# A nanobody against an Endozoicomonadaceae calcium-binding protein

The target was a calcium-binding protein from Endozoicomonadaceae, possibly just one domain of it: MDIQHQPSMQNLIEDEIVVDCYDSEEVVSGWYHWLYDQMKFPFTARCIHETRGSLLRVDETVTVTDMGDMDECDAGMRVLIEWKDRTCSVPLEQLVYEGEDKNTQQAIKVWNYWMQQGYSF

The starting binder was a 119-residue nanobody: QVQLVESGGGLVQAGGSLRLSCGASGTTFGILAMGWYRQASGKQRELVASIWSSGRTHYADSVKGRFTISRDNAKNTVYLQMNSLKPEDTAVYYCKALQVDLGRPTDYWGQGTQVTVSS

Predicted complex (target, then binder):
């Protein structure tokens, strides 16, 4: 993944997603609601890396059905997946979207940009 | 992990000016925004001004046109230039930083500096 600064995504985040947010709780809420509005559930996604606390393996395909609970998103956005007849919560950054819905494509791309950027003041 | 040090508070006559400074140190990577809040005796803490890593600023209505927030990126420092001060501006002024690390936002606060505007 490319971690280079991309001014258009920086502007989108500050102008739309976290606009008028002044503390960490508001930033989490801004992201949660923006992602929920943008992504078209359900969608198919593929695991791109493994992480502790998630059973997904690289290249596993899952159906993402919903956002996770907002109170579980303070350390990163989580989504609900349908996996082996179970509903599980996984980090959104663990997944890549390869479908055709442009709003879902953009939402996940912008979230991953946010996850990987070190802001410099 | 972010430490904020405020300076520049004090006693000033109405109509006067003060400049507050807030230096950030420690792990200053990922600071998305810094700003100033104030708390007058018996009142809730309120946002005064904020400045974002992009340079975008926001001001409370009560200070627009009188206060200016600015930054010095090389020093990780923000300033609040306070002009045309009124007795109603009397408060403890707190610096705040909003840091983001791996997508997780965290708030950091300074200890506060007293600003007193006499009639």
């Amino acid at each position: 993944m490319d971690i280079q600064h991309q001014p258009s995504m920086q502007n989108l985040i500050e102008d739309e997603i976290v606009v008028d947010c002044y503390d960490s709780e508001e930033v989490v809420s801004g992201w949660y609601h923006w992602l929920y509005d943008q992504m078209k559930f359900p969608f198919t996604a593929r695991c791109i890396h493994e992480t502790r606390g998630s059973l997904l393996r690289v290249d596993e395909t899952v159906t993402v059905t919903d956002m996770g609970d907002m109170d579980e998103c303070d350390a990163g956005m989580r989504v609900l997946i349908e996996w082996k007849d179970r509903t599980c919560s996984v980090p959104l950054e663990q997944l890549v979207y390869e479908g055709e819905d442009k709003n879902t494509q953009q939402a996940i791309k912008v979230w991953n940009y946010w996850m990987q950027q070190g802001y410099s003041f | 992990q972010v430490q904020l040090v405020e300076s520049g508070g004090g006693l000033v006559q109405a109509g006067g000016s003060l400049r507050l400074s807030c230096g950030a140190s420690g792990t200053t990577f990922g600071i998305l925004a810094m700003g100033w809040y104030r708390q007058a005796s018996g009142k809730q803490r309120e946002l005064v001004a904020s400045i974002w890593s992009s340079g975008r600023t926001h001001y409370a209505d009560s200070v627009k046109g009188r206060f200016t927030i600015s930054r010095d990126n090389a020093k990780n420092t923000v300033y609040l230039q306070m002009n045309s001060l009124k007795p109603e501006d009397t408060a403890v002024y707190y610096c705040k930083a909003l840091q983001v690390d791996l997508g997780r936002p965290t708030d950091y606060w300074g200890q506060g500096t007293q600003v007193t505007v006499s009639s």

The site on the target combined helical residues, including Glu14, Asp15, Ser24, Val27 and Trp114, with loops carrying Tyr22, Asp23, Tyr119 and Phe121. The binder's CDR1 lay against Tyr119 and Phe121, CDR2 reached Glu14 and Asp15, and CDR3 ran from Trp114 to Ser24. Numbering is sequential along each chain, with no antibody scheme.

Every structure and outcome here was computed, and none was measured. Each round introduced binder mutations into the parent sequence, the best design up to that point.

## CDR3 and the surface around target Ser24

Round 1 modified the binder through Ser53Ala and Asp107Phe, and its predicted affinity fell. In CDR3, Asp107 had hydrogen-bonded to both the side chain and backbone of target Ser24, despite lying near the like-charged Asp23. Phenylalanine packed against target Tyr22, Asp23, Ser24 and Val27 but could not make those bonds. In CDR2, Ala53 only grazed target Phe121, against which the serine had rested.

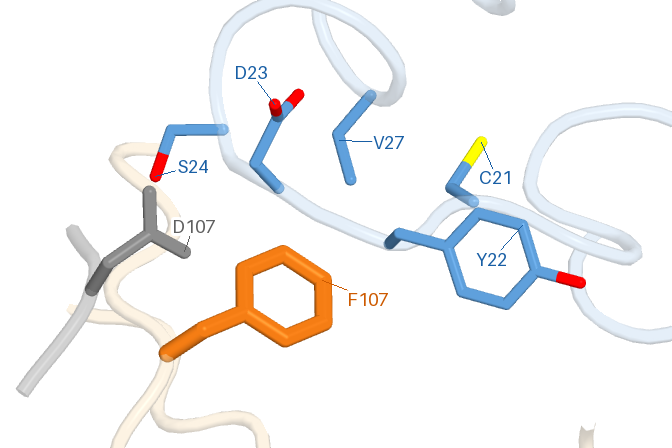
Asp107Phe beside target Tyr22, Asp23, Ser24 and Val27, with the old side chain gray, the new one orange and target residues blue. Only one of the repeated predictions is pictured each time, with dashes for its possible hydrogen bonds; the description keeps to bonds found in a majority of the models.

In round 2, the model indicated that Phe29Tyr, Ile51Leu and Asp107Phe weakened the interface. Tyr29 in CDR1 reached target Gly118, while Leu51 in CDR2 lost the isoleucine's contact with Phe121. Phe107 again traded hydrogen bonds for packing, and in both rounds the binder's framework Tyr37 lost its bond to the target Tyr22 backbone. The shared mutation was the natural suspect, though it was never tested alone.

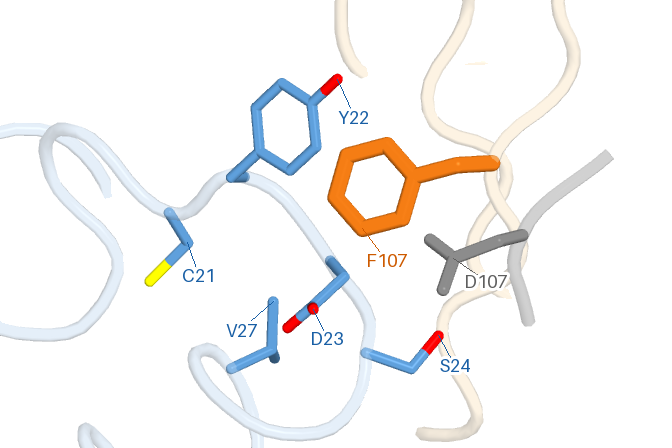
Asp107Phe with target Cys21, Tyr22, Asp23, Ser24 and Val27.

Round 3 brought Ser54Thr, Arg104Trp and Pro105Gly, which made predicted binding far worse. No reliable complex emerged, leaving only the old contacts to reason from. Ser54 had hydrogen-bonded to target Glu14, Arg104 had rested on Ala75, and Pro105 had sat against Ser24, Val27 and Val28. Replacing proline with glycine plausibly cost both nonpolar surface and loop rigidity, but the mutations could not be separated.

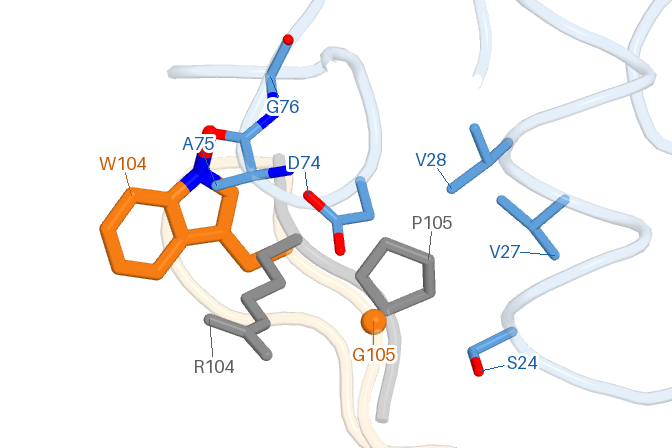
Arg104Trp and Pro105Gly near target Ser24, Val27, Val28 and Ala75.

In round 4, the predicted affinity with Asp107Glu trailed the parent's by a wide margin, and the binder could not be placed with confidence. Glutamate kept the charge and added just a methylene. I inferred that bonding to target Ser24 depended on aspartate's exact reach.

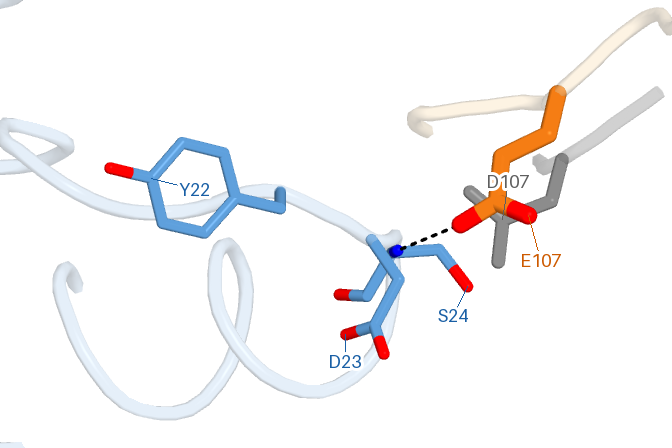
Asp107Glu beside target Tyr22, Asp23 and Ser24.

## CDR1 and CDR2 around target Tyr119 and Phe121

With Gly30Phe introduced in round 5, predicted affinity dropped. This CDR1 glycine had made a backbone-to-backbone hydrogen bond with target Tyr119. Phenylalanine packed against target Gln10 and Gln117 instead, and although new bonds formed elsewhere, binder Ile31 and Met34 came off Phe121 and Leu32 left Tyr119. The loop apparently had to shift to accommodate a side chain.

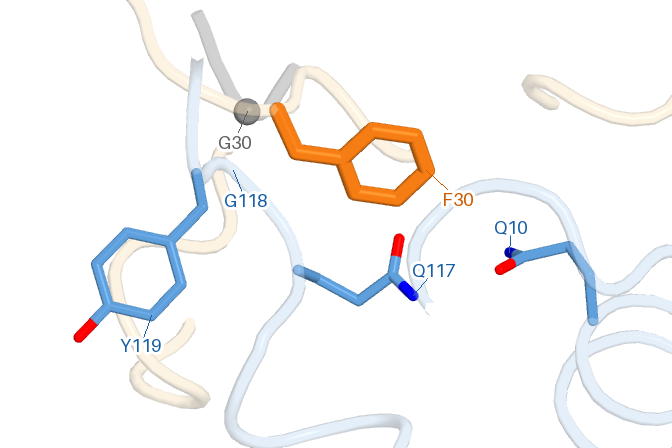
Gly30Phe among target Gln10, Gln117, Gly118 and Tyr119.

For the modelled complex, round 6's Gly30Asn and Leu98Ala sharply reduced affinity, leaving no credible binding position. A side chain at 30 may again have disturbed the approach to target Tyr119, while alanine removed most of a CDR3 side chain that had packed against Ser24. Either could have been responsible.

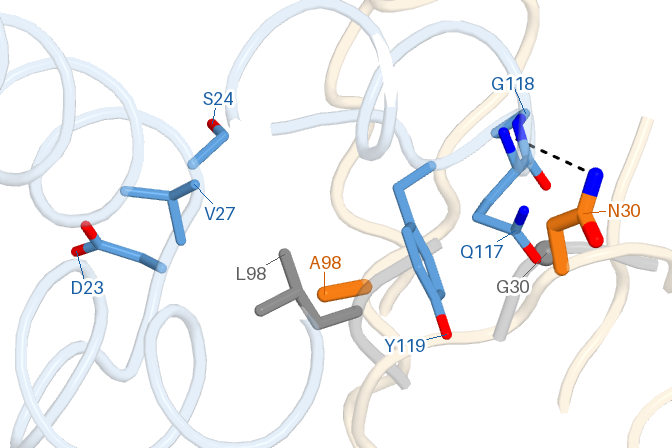
Gly30Asn and Leu98Ala with target Asp23, Ser24, Val27 and Tyr119.

Round 7 altered the binder through Ser53His and Asp107Ser, and predicted affinity declined. Histidine exchanged the contact with target Phe121 for packing on Tyr119 and a hydrogen bond to the Ser120 backbone. Ser107 scarcely reached target Ser24 and made neither of aspartate's bonds. Removing the repulsion from Asp23 was again no guarantee of a gain.

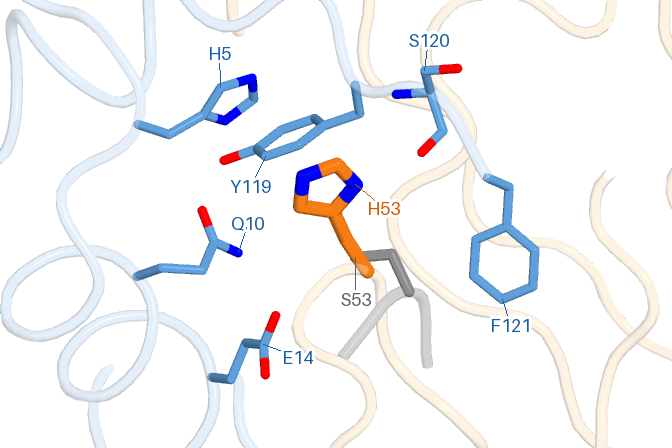
Ser53His near target Tyr119, Ser120 and Phe121.

In round 8, the model indicated that Ser53Ala and Ser54Asn strengthened the interface. Alanine kept the packing against target Phe121, and asparagine kept the hydrogen bond to Glu14. Binder Trp52 gained contact with target Cys21, and Asp107 no longer sat so close to Asp23, although Leu32 left Trp114 and Tyr37 lost its bond to Tyr22. A methyl suits an aromatic neighbour and an amide can donate to a carboxylate, but neither mutation could be credited alone. Both entered the parent sequence.

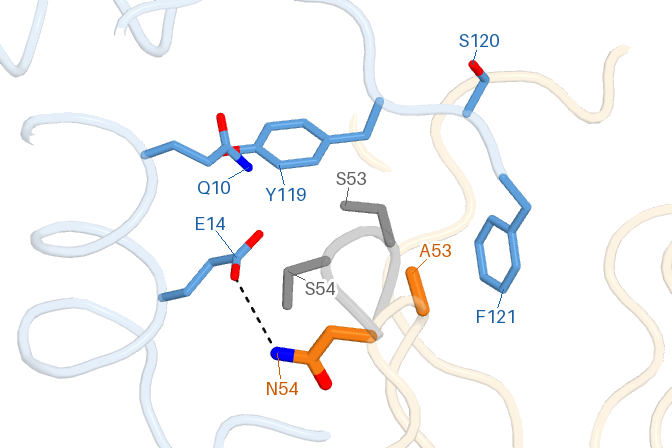
Ser53Ala and Ser54Asn with target Glu14, Tyr119, Ser120 and Phe121.

## CDR3 along target Trp114, Met115 and Ser24

Round 9 tried Leu102Asn, which worsened predicted binding. Leucine and asparagine alike only brushed target Met115. Elsewhere, binder Lys96 lost its packing against target Asp23, but the local contacts offered no clear explanation.

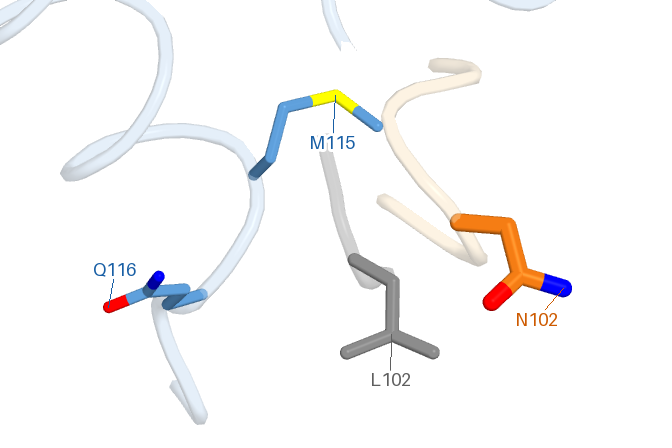
Leu102Asn beside target Met115 and Gln116.

In round 10, the affinity expected from Phe29Leu and Gly103Thr fell far short of the parent's, with no dependable complex. Phe29 had been marginal to the interface, whereas the Gly103 backbone had hydrogen-bonded to target Trp114. A branched side chain at 103 could have distorted that part of the loop, though this was not isolated.

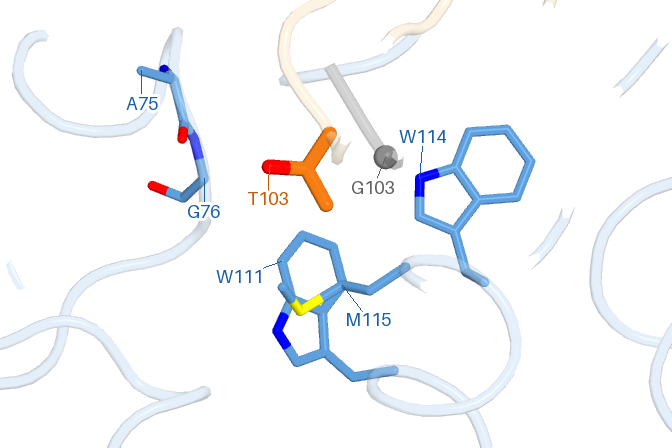
Gly103Thr near target Ala75, Trp111, Trp114 and Met115.

With Thr106Pro introduced in round 11, predicted affinity fell steeply and the binder's position became uncertain. Threonine had hardly touched target Ser24, so lost contact was an unlikely cause. Proline restricts the backbone and removes its amide hydrogen, which may have displaced the binder's neighbouring Pro105 and Asp107.

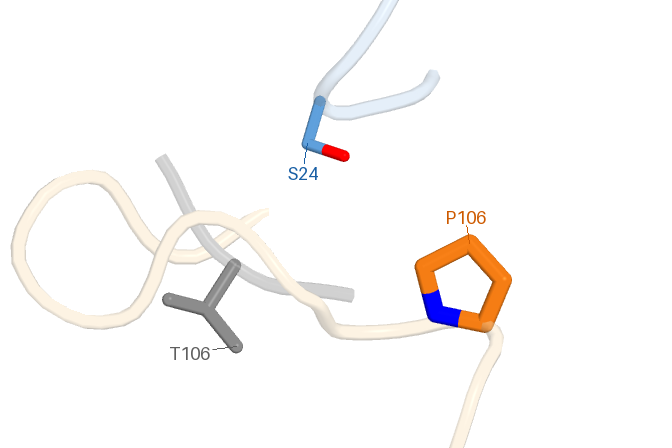
Thr106Pro, laid onto the parent's pose, beside target Ser24.

In round 12, Val100Ile and Thr106Arg reduced the modelled affinity. Isoleucine retained valine's contact with target Trp114 and also reached Tyr119, while Arg106 stayed as peripheral to Ser24 as threonine had been. The contacts did not account for the decline.

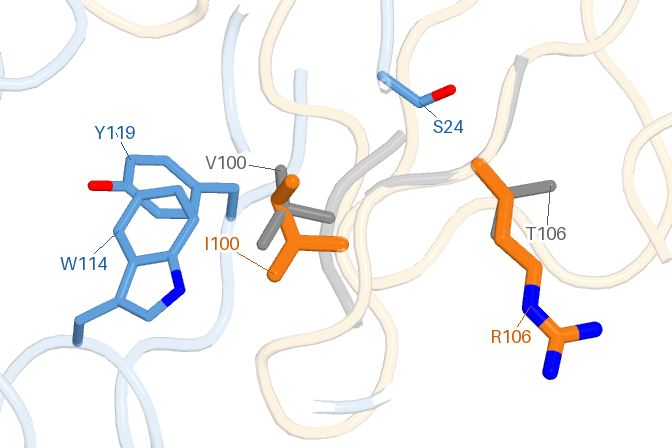
Val100Ile and Thr106Arg with target Ser24, Trp114 and Tyr119.

## The CDR loops around target Glu14, Tyr22 and Met115

Round 13 changed the binder through Trp52Phe, and its predicted affinity rose. The CDR2 tryptophan had lain against target Val18, Val19 and Cys21, whereas phenylalanine packed against Cys21 and Tyr22. The smaller ring seemed to fit better beside the tyrosine, enough to outweigh the loss of binder Arg56's hydrogen bond to the target Glu14 backbone. Phe52 joined the parent sequence.

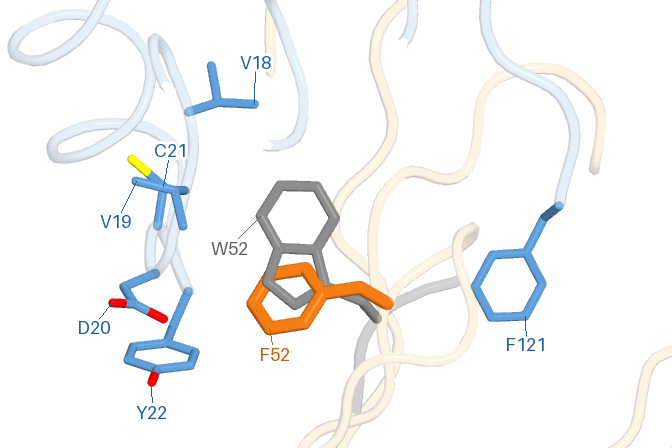
Trp52Phe against target Val18, Val19, Cys21 and Tyr22.

In round 14, the model indicated that Ile31Arg and Asn54Gly severely weakened the interface, and it found no convincing arrangement. Ile31 had packed against target Phe121, and Asn54 against Glu14. Putting a charge into a hydrophobic contact and removing the side chain facing the glutamate were both plausible causes.

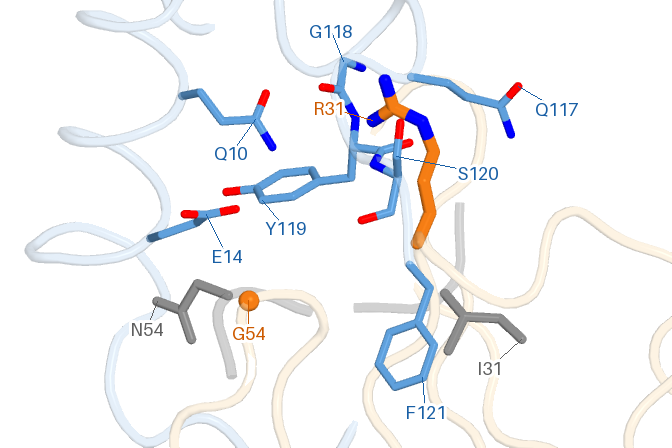
Ile31Arg and Asn54Gly, laid onto the parent's pose, near target Glu14, Tyr119 and Phe121.

Round 15 tried Leu102Arg, which left predicted binding about the same. Like leucine, arginine merely skimmed target Met115, so hydrophobicity did not appear essential there. The parent sequence was retained.

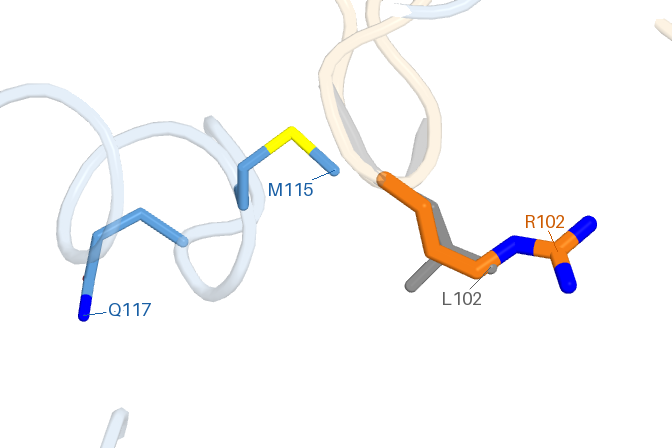
Leu102Arg beside target Met115 and Gln117.

In round 16, the predicted affinity with Phe29Leu, Leu98Ile and Leu102Asn exceeded the parent's. Leu98 had contacted target Asp23, Ser24 and Val27, and isoleucine shifted that packing to Tyr22 and Asp23, while Leu29 and Asn102 stayed peripheral. Binder Leu32 picked up target Glu14 and Trp114, and Tyr37 recovered its bond to the Tyr22 backbone, though Phe52 left Cys21. Ile98 was a tempting explanation but was never isolated. All three were kept, including the Asn102 that had been unfavourable alone in an earlier parent.

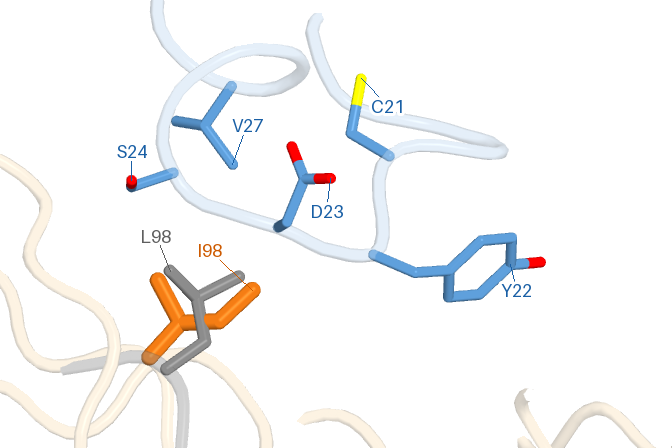
Leu98Ile with target Tyr22, Asp23, Ser24 and Val27.

## The whole interface

The best design came from round 16 and carried Phe29Leu, Trp52Phe, Ser53Ala, Ser54Asn, Leu98Ile and Leu102Asn. Its interface was modelled with confidence, and its predicted binding was far better than the starting nanobody's.

Its sequence was: QVQLVESGGGLVQAGGSLRLSCGASGTTLGILAMGWYRQASGKQRELVASIFANGRTHYADSVKGRFTISRDNAKNTVYLQMNSLKPEDTAVYYCKAIQVDNGRPTDYWGQGTQVTVSS

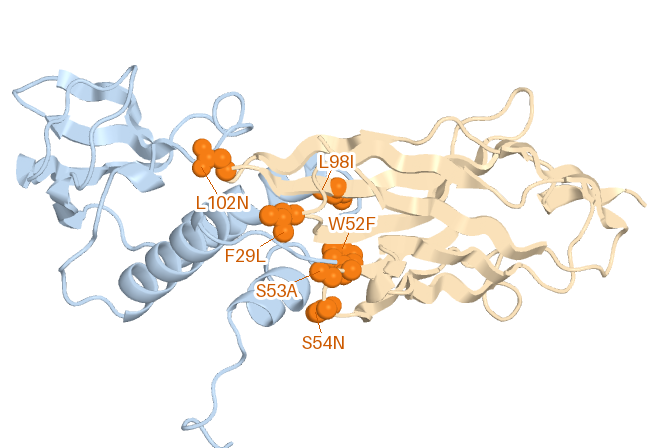
The whole final complex, with the target pale blue, the binder pale orange and the side chains that differ from the start as orange spheres.

The predictions favored surrounding target Phe121 with the binder's nonpolar Ile31, Met34, Ile51, Ala53 and Val78. Around target Tyr22, they favored phenylalanine over tryptophan at binder position 52, with Ile98 packing alongside and hydrogen bonds from Tyr37, His58 and Lys96. The target's acidic Glu14 and Asp15 suited donors and positive charge: in the best design, Asn54 bonded to target Asn11 and Asp15, and Arg56 formed a salt bridge with Asp15.

They also favored keeping binder Gly30 and Gly103 for their backbone bonds to target Tyr119 and Trp114, Pro105 against the target's valines, and Asp107 bonded to Ser24. The changes to avoid were a side chain at 30, proline at 106 and replacement of Asp107, even by glutamate. Peripheral positions 29 and 102 allowed more variety, although the predicted result depended on the accompanying mutations.